# Minibinder design against a Gemella DUF1310 family protein

The target is a DUF1310 family protein from Gemella.

Target sequence: MKKRIVGTFAFIVAIGGVIYMKNNPRYKEIIKTVKTADTKGLYKKIILEKDKQAFTTKAKIKNYTIDYESIRGVGEKIFTRLIINNNSRFNINTLITPRENTYNIEKIEYSKELEKLLKSDDNNSMMT

Starting binder sequence: MSANEQMLAELRIVREKLEPTGKVDLTKLDDLIAKLENGPSESDEDLAIEYPFFMGANKVDIDEALAQ

This is the structural model for those sequences.
Amino acid sequence: MKKRIVGTFAFIVAIGGVIYMKNNPRYKEIIKTVKTADTKGLYKKIILEKDKQAFTTKAKIKNYTIDYESIRGVGEKIFTRLIINNNSRFNINTLITPRENTYNIEKIEYSKELEKLLKSDDNNSMMT
Amino acid sequence: MSANEQMLAELRIVREKLEPTGKVDLTKLDDLIAKLENGPSESDEDLAIEYPFFMGANKVDIDEALAQ
Repeated sequence: MKKRIVGTFAFIVAIGGVIYMKNNPRYKEIIKTVKTADTKGLYKKIILEKDKQAFTTKAKIKNYTIDYESIRGVGEKIFTRLIINNNSRFNINTLITPRENTYNIEKIEYSKELEKLLKSDDNNSMMT
Repeated sequence: MSANEQMLAELRIVREKLEPTGKVDLTKLDDLIAKLENGPSESDEDLAIEYPFFMGANKVDIDEALAQ
């Protein structure tokens, strides 16, 4: 019962997302933009502004990956979900607008679990 | 068959599965549902932004709720 219900519901949600992406005529262009070194540099900057020690062995944020299936265009804006430390509960939703030499950061949303991780020194309860 | 009708149908299913778990604050979800029910107006771009932000932020809890 649960496995079949989950499969059906996941299929509906995935088809909705796939249909939306296919109906955006700029989808390939958007993916190419997200993969550029400039855009990847922007995502690293967003992360480093939140966690200055990111990408080091002592940092709370050690790595990120791009959730390419989340990517969609909204006008000239690009939505992208970043996954932190290979843990989907640690995620960052970003909305950016590419410009000639830079990007406008329109919106950033950190998951609650990621915010808890970043607020603690070693764990979520030792600091006040 | 519009994108908004699809989003509304998906959000209603997600709400039905999330509510009994108690893991997600449903306030934002209910706000999105209400906006979609009243039909798009001057804020279609805002809805196109708010939907993926909600689904992305809560993906793990949504996936877990669907698995139950």

Every structure and ranking here is a computed prediction rather than a measurement.

## Design 1: E45R

Binder E45, in helix 3, forms a salt bridge with target K77. Replacing it with arginine gives a design that ranks worse, so the starting sequence remains the current lead. The mutant has no reliable predicted placement. Putting a positive charge opposite the target lysine is a plausible cause.

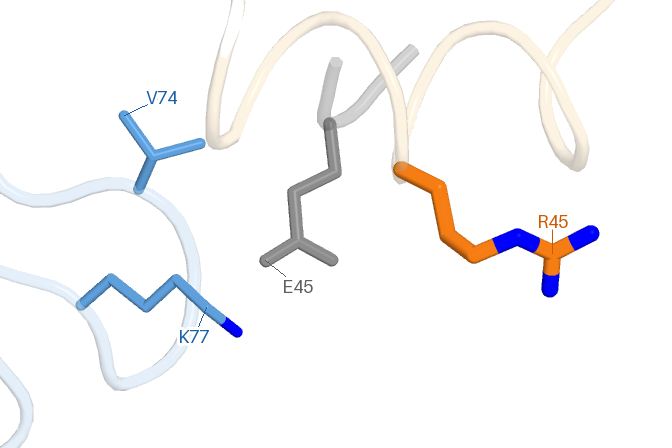
E45R beside target V74 and K77, with the old side chain in gray, the new one in orange and target residues in blue. In every panel, a dashed line is a polar contact in that particular model; the text follows the consensus of the predictions, so the two can differ.

## Design 2: A57K

Binder A57, further along helix 3, only grazes target N91, N93 and E109. With lysine here, the design ranks better and becomes the current lead.

K57 lies against target E109, forms a salt bridge with it, and makes a hydrogen bond to target K112, backbone to backbone. Lysine probably helps by reaching an acid that alanine can neither cover nor pair with. The binder also shifts, so other changes may contribute: its E50 pairs with target K107 and its Y51 meets target V13, while its D61 loses a salt bridge to target R89.

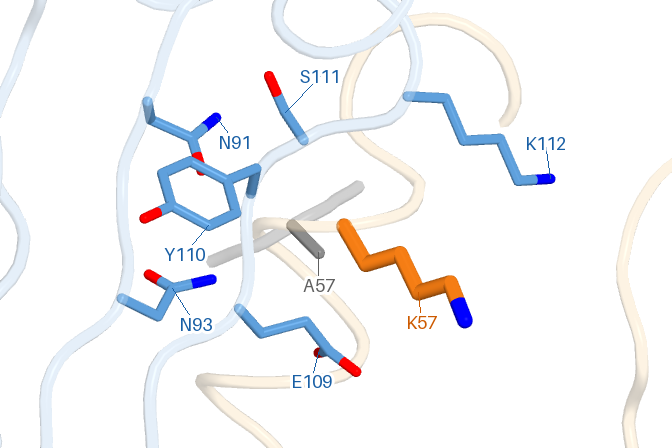
A57K with target N91, N93, E109 and K112.

## Design 3: E10Y

In helix 1, binder E10 rests against target F9 and I12. The tyrosine mutant ranks far worse and is dropped. It cannot be placed with confidence. An aromatic ring might seem suited to these hydrophobic neighbours, and the contacts do not explain the result.

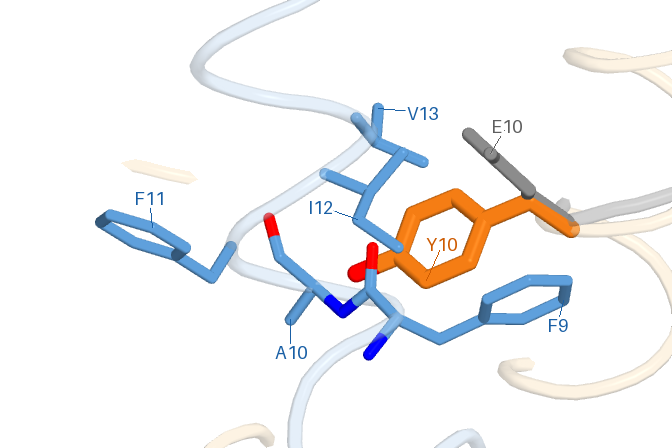
E10Y overlaid on the earlier design's pose, near target F9, I12 and V13.

## Design 4: D44M

Binder D44, in helix 3, has no consistent contact with the target. Methionine in its place ranks far worse, and the current lead stands. No dependable binding arrangement emerges. With no contact lost at this position, the cause is unclear, though the aspartate may support the binder's own helix.

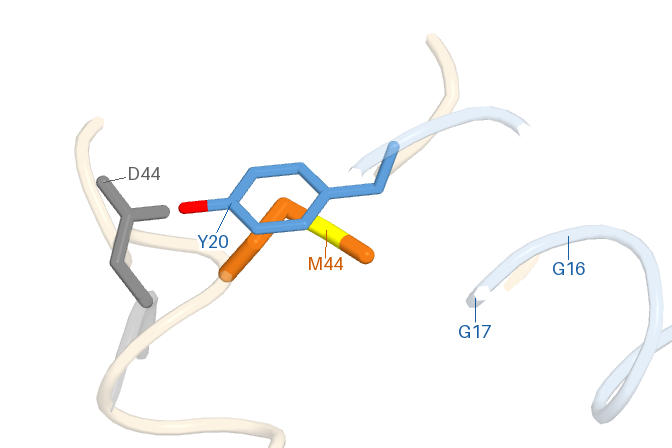
D44M superimposed on the earlier design's pose, with target G16, G17 and Y20.

## Design 5: V60H

Binder V60, in helix 3, sits against target E113. The histidine version ranks better, and the current lead now carries A57K and V60H.

H60 keeps the contact with target E113 and also reaches target R89. A larger, polar side chain likely suits this charged patch better than valine does. Elsewhere, binder A48 settles against target V74, while binder E50 and Y51 lose their contacts with target K107 and V13.

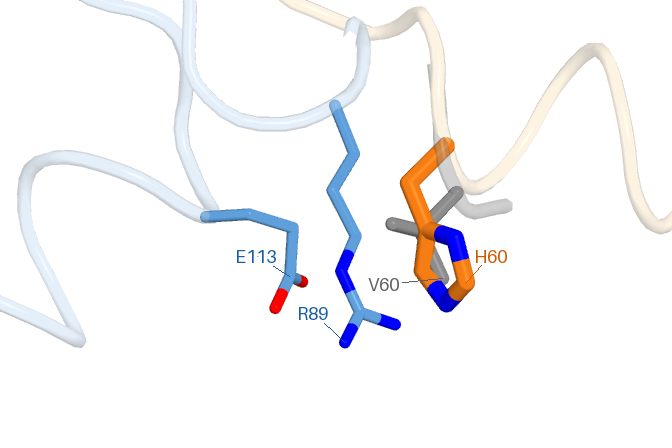
V60H with target R89 and E113.

## Design 6: G56N

The backbone of binder G56, in helix 3, hydrogen bonds to target N91. Asparagine here ranks far worse, so the current lead keeps glycine. The prediction leaves the binder's position uncertain. In the current lead's pose, the helix may lie too close to the target's strands to make room for a side chain.

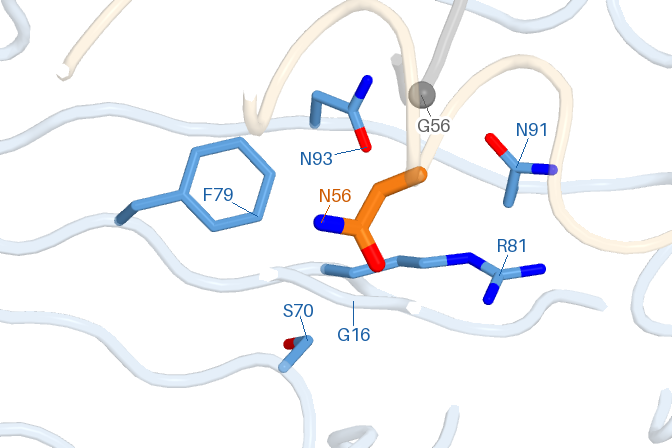
G56N among target F79, R81, N91 and N93.

## Design 7: E45P

In the current lead, binder E45 leans on target V74. Changing it to proline leaves the ranking about the same, and the mutation is not kept.

P45 only brushes target V74, the binder shifts, and its L66 leaves target F9. Glutamate therefore seems dispensable here, which suggests that the trouble with E45R lies more in adding arginine than in removing the acid. Proline may be tolerated because this position falls early in the helix.

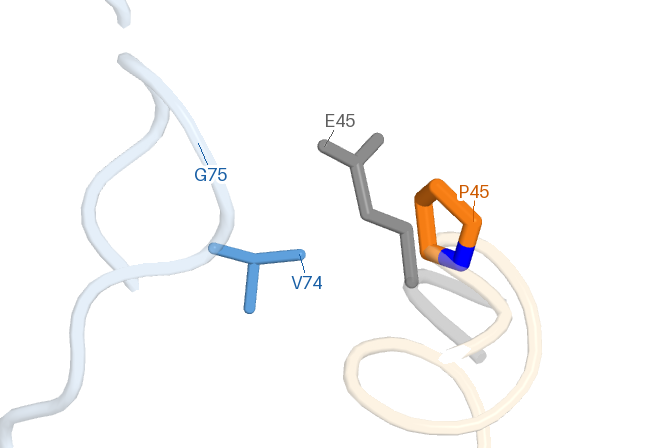
E45P next to target V74 and G75.

## Design 8: F53Q, M55Q and G56N

All three mutations fall in helix 3. Binder F53 nestles among target F79, N93, L95, K107 and E109, binder M55 skims target R81, and the binder's G56 backbone bonds to target N91. The combination ranks far worse and is discarded.

No trustworthy pose is found. Losing a ring that spans the target's strands could be costly, but G56N alone already causes a large drop in this background, so the effects of the two glutamines are unknown.

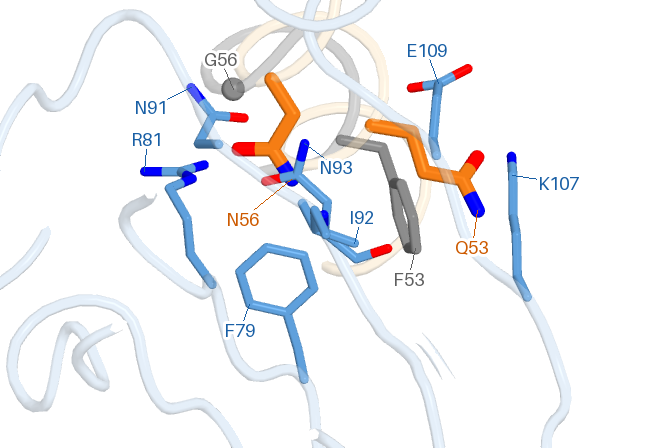
F53Q and G56N overlaid on the earlier design's pose, with target F79, R81, N91, N93, K107 and E109.

## Design 9: E10Y, E42V and G56H

Binder E10 now makes only glancing contact with target I12, V13, I15 and G16. Binder E42, in a loop, has no lasting target partner, and binder G56 has its backbone bond to target N91. Mutated together, they give a design that ranks far worse, leaving the current lead in place.

The model settles on no clear arrangement. Histidine may crowd position 56, and E10Y has already fared badly alone, but the loss cannot be assigned to any one mutation.

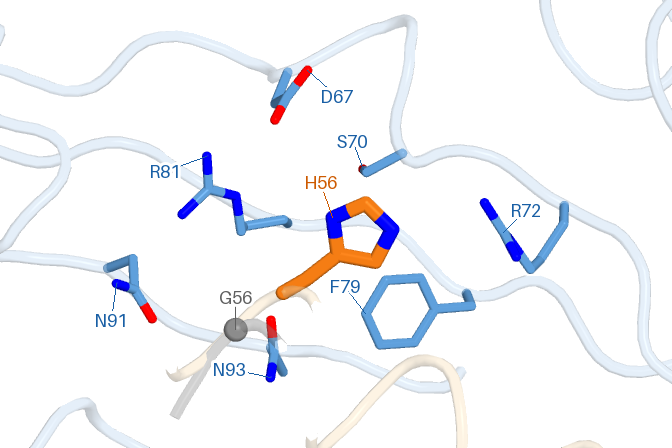
G56H with target S70, R72, F79, R81, N91 and N93.

## Design 10: H60D

Binder H60 lies against target R89 and E113. Aspartate at this position ranks far worse, and histidine stays.

The binder adopts a different pose, in which D60 forms a salt bridge with target R81. One reading is that the earlier pose would hold the acid too near target E113, and that the new charge pair does not make up for the rearrangement.

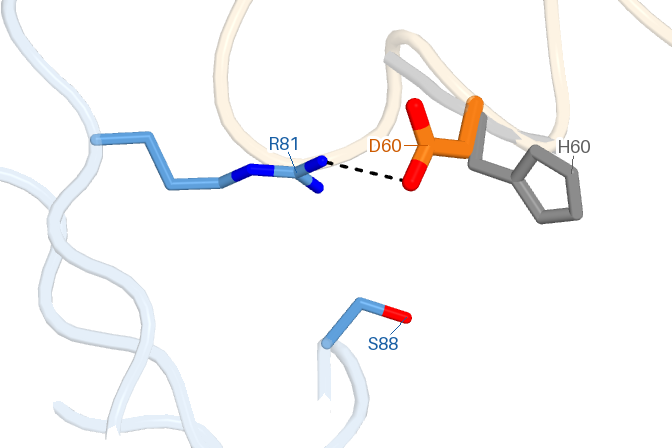
H60D with target R81 and S88, the old binder overlaid on the new pose.

## Design 11: E45M, F53E and N58Q

Along helix 3, binder E45 touches target V74, binder F53 covers the target patch around F79 and L95, and binder N58 hydrogen bonds to target K112. This triple mutant ranks far worse, and none of it is carried forward.

Its placement is unresolved. F53E is a reasonable suspect, since it puts a charge on a partly hydrophobic surface beside target E109, but this design does not separate it from the other mutations.

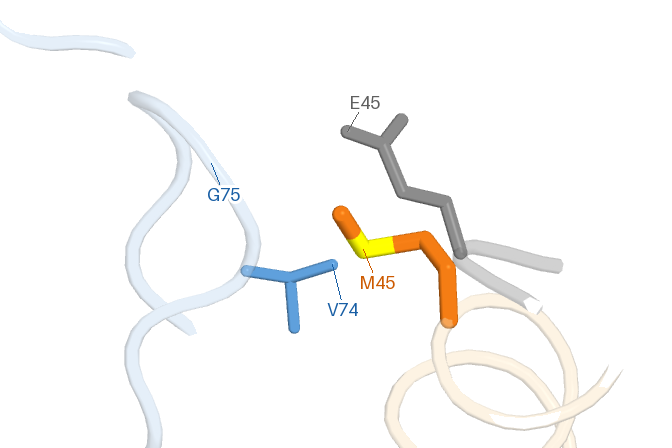
E45M laid over the earlier design's pose, by target V74 and G75.

## Design 12: I13L, G56A and K59E

Binder I13, in helix 1, contacts target F9. In helix 3, the binder's G56 backbone bonds to target N91 and its K59 rests on target S88. The design ranks far worse, so the current lead is unchanged.

The binder shifts. L13 has no stable target contact, A56 just reaches target F9, F79 and N93, and E59 lies against target F9 while pairing with target R81. Binder E45 trades target V74 for a salt bridge to K77, binder P52 loses its backbone bond to target R81, and binder K57 no longer packs against target E109. The new salt bridges apparently fail to offset the lost contacts, though no single mutation can be blamed.

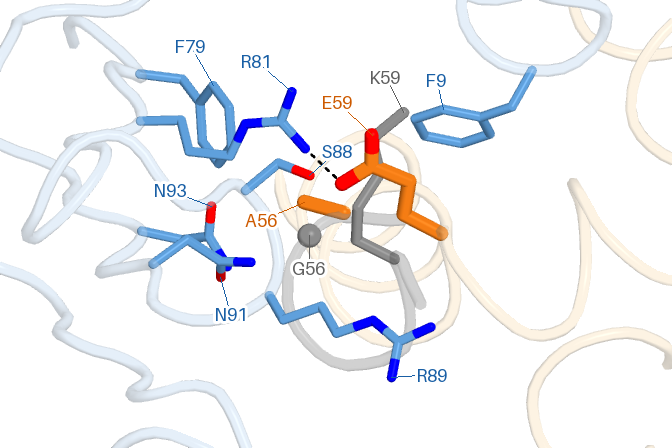
G56A and K59E with target F9, F79, R81, S88 and N91.

## Design 13: I13Y

Binder I13, which sits against target F9, now changes on its own to tyrosine. The result ranks far worse and is set aside. The binder takes a different pose, with Y13 making no persistent target contact. Neither leucine nor tyrosine keeps the contact with target F9, so isoleucine's shape may matter, either at the interface or within the binder's fold.

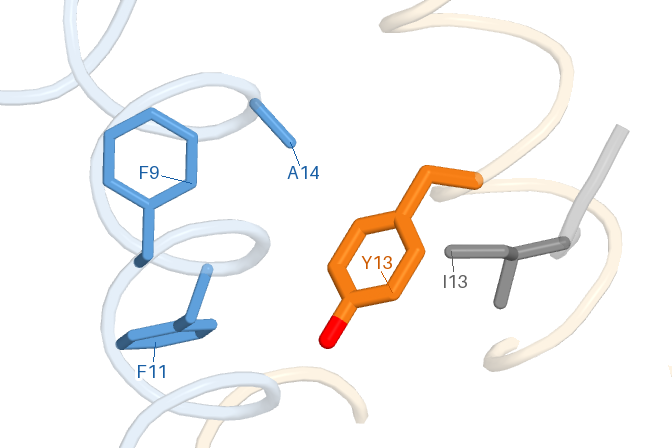
I13Y with target F9, F11 and A14.

## Design 14: P52L

Binder P52, within helix 3, touches target R72 and F79, and its backbone hydrogen bonds to target R81. Leucine ranks better, and P52L joins A57K and V60H in the current lead.

L52 retains target R72 and F79 and adds target I19. Leucine offers more hydrophobic surface and restores the backbone NH that proline lacks, which probably makes for a more regular helix. The pose shifts as well: binder E10 meets target F11, binder Y51 meets target I12, and binder E45 pairs with target K77. Among the contacts lost is the bond from the binder's G56 backbone to target N91.

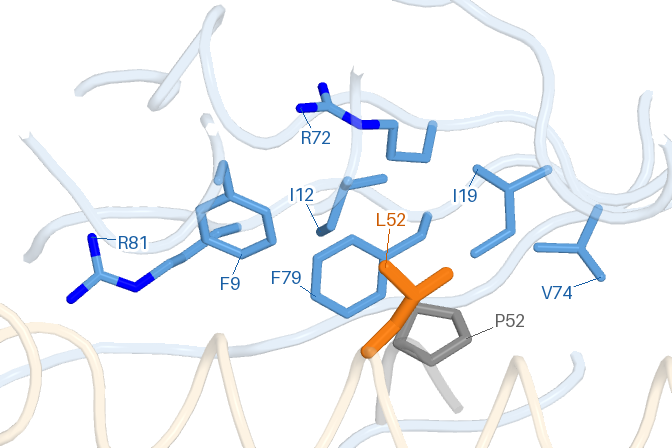
P52L with target I19, R72, F79 and R81.

## Design 15: E45P, A48Q and H60D

Binder E45 now touches target V74 and pairs with target K77, and binder A48 contacts target I19. Binder H60 lies against target S88 and R89, hydrogen bonding to both. The three mutations leave the design roughly level with the current lead, which is retained.

P45 makes faint contact with target V74, and Q48 packs against that valine. D60 stays on the target loop, with a hydrogen bond to S88 and a salt bridge to R89. The large penalty of design 10 does not recur, possibly because after P52L position 60 faces this loop and no longer touches target E113. The accompanying mutations could also be compensating.

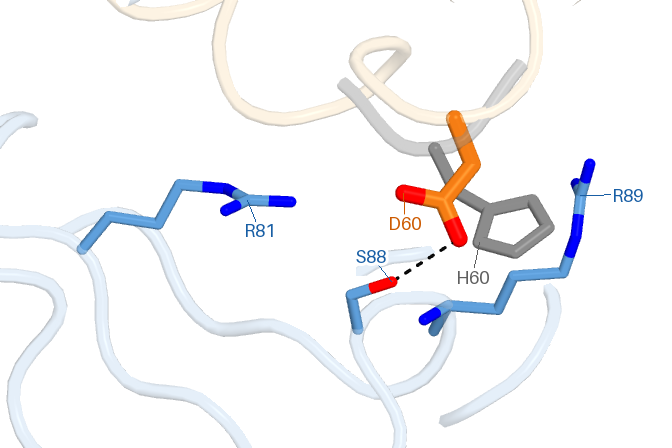
H60D with target R81, S88 and R89.

## Design 16: K28R, G56N and H60D

Binder K28, in helix 2, scarcely reaches target E109. The binder's G56 backbone now bonds to target R81, and its H60 engages target S88 and R89. With all three mutated, the design ranks better and becomes the current lead.

R28 forms a salt bridge with target E109, although it also comes near the positive target K107. N56 keeps the backbone bond to target R81 and fits its side chain against target F79 and R81. D60 hydrogen bonds to target S88 and to the backbone of target R89, and forms a salt bridge with that arginine. Binder E45 loses its pairing with target K77, and binder K57 and I62 lose packing against target E109 and T8.

The gain belongs to the combination. G56N and H60D each rank far worse alone in the background containing P52, so the shift that comes with P52L may be what accommodates them, though no design tests this directly.

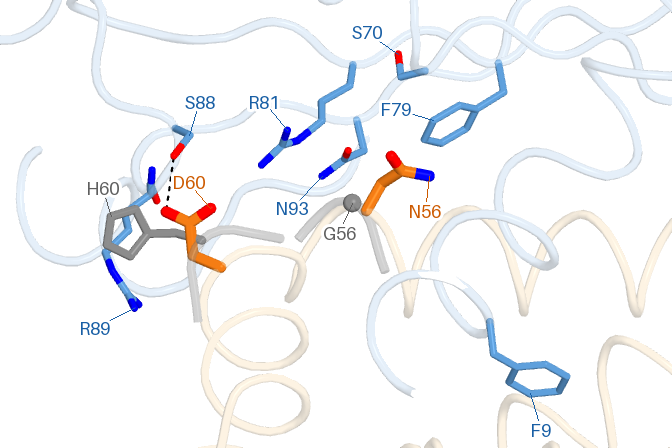
G56N and H60D with target F79, R81, S88 and R89.

## The final design

Design 16 is the best overall and ranks far better than the start, with a confidently predicted interface. It carries K28R, P52L, G56N, A57K and V60D, the last reached by way of histidine.

Final binder sequence: MSANEQMLAELRIVREKLEPTGKVDLTRLDDLIAKLENGPSESDEDLAIEYLFFMNKNKDDIDEALAQ

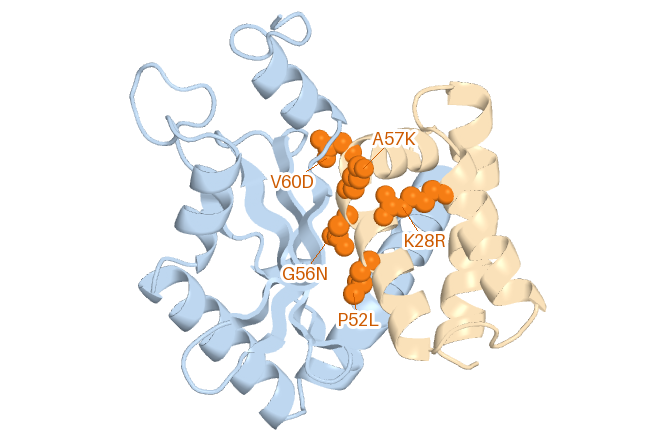
The whole final complex, with the target in pale blue, the binder in pale orange and side chains that differ from the start as orange spheres.

## What this target wants from a binder

The predictions favor a helix laid across the target's strands, with hydrophobic side chains at its centre. Binder I49 covers target V74 and L95, binder L52 covers target R72 and F79, and the ring of binder F53 spans the patch that includes target F79, L95 and E109. Leucine is preferred over proline at 52. The case for an aromatic at 53 rests on its contacts and on combined mutations only.

Around this centre, the favored side chains complement the target's charges. Lysine at binder position 57 pairs with target E109 and helps as a single mutation, and arginine at 28 joins it in the best design. Binder D60, D61 and E64 gather around target R89. Positions 56 and 60 appear to depend on the pose: glycine and histidine are favored alongside P52, while asparagine and aspartate fit in the design with L52 and R28.

The predictions disfavor arginine at binder position 45, tyrosine at 10 or 13, and methionine at 44. They also caution against judging a mutation by a new salt bridge alone, since designs that gain one while moving away from their other contacts can rank far worse.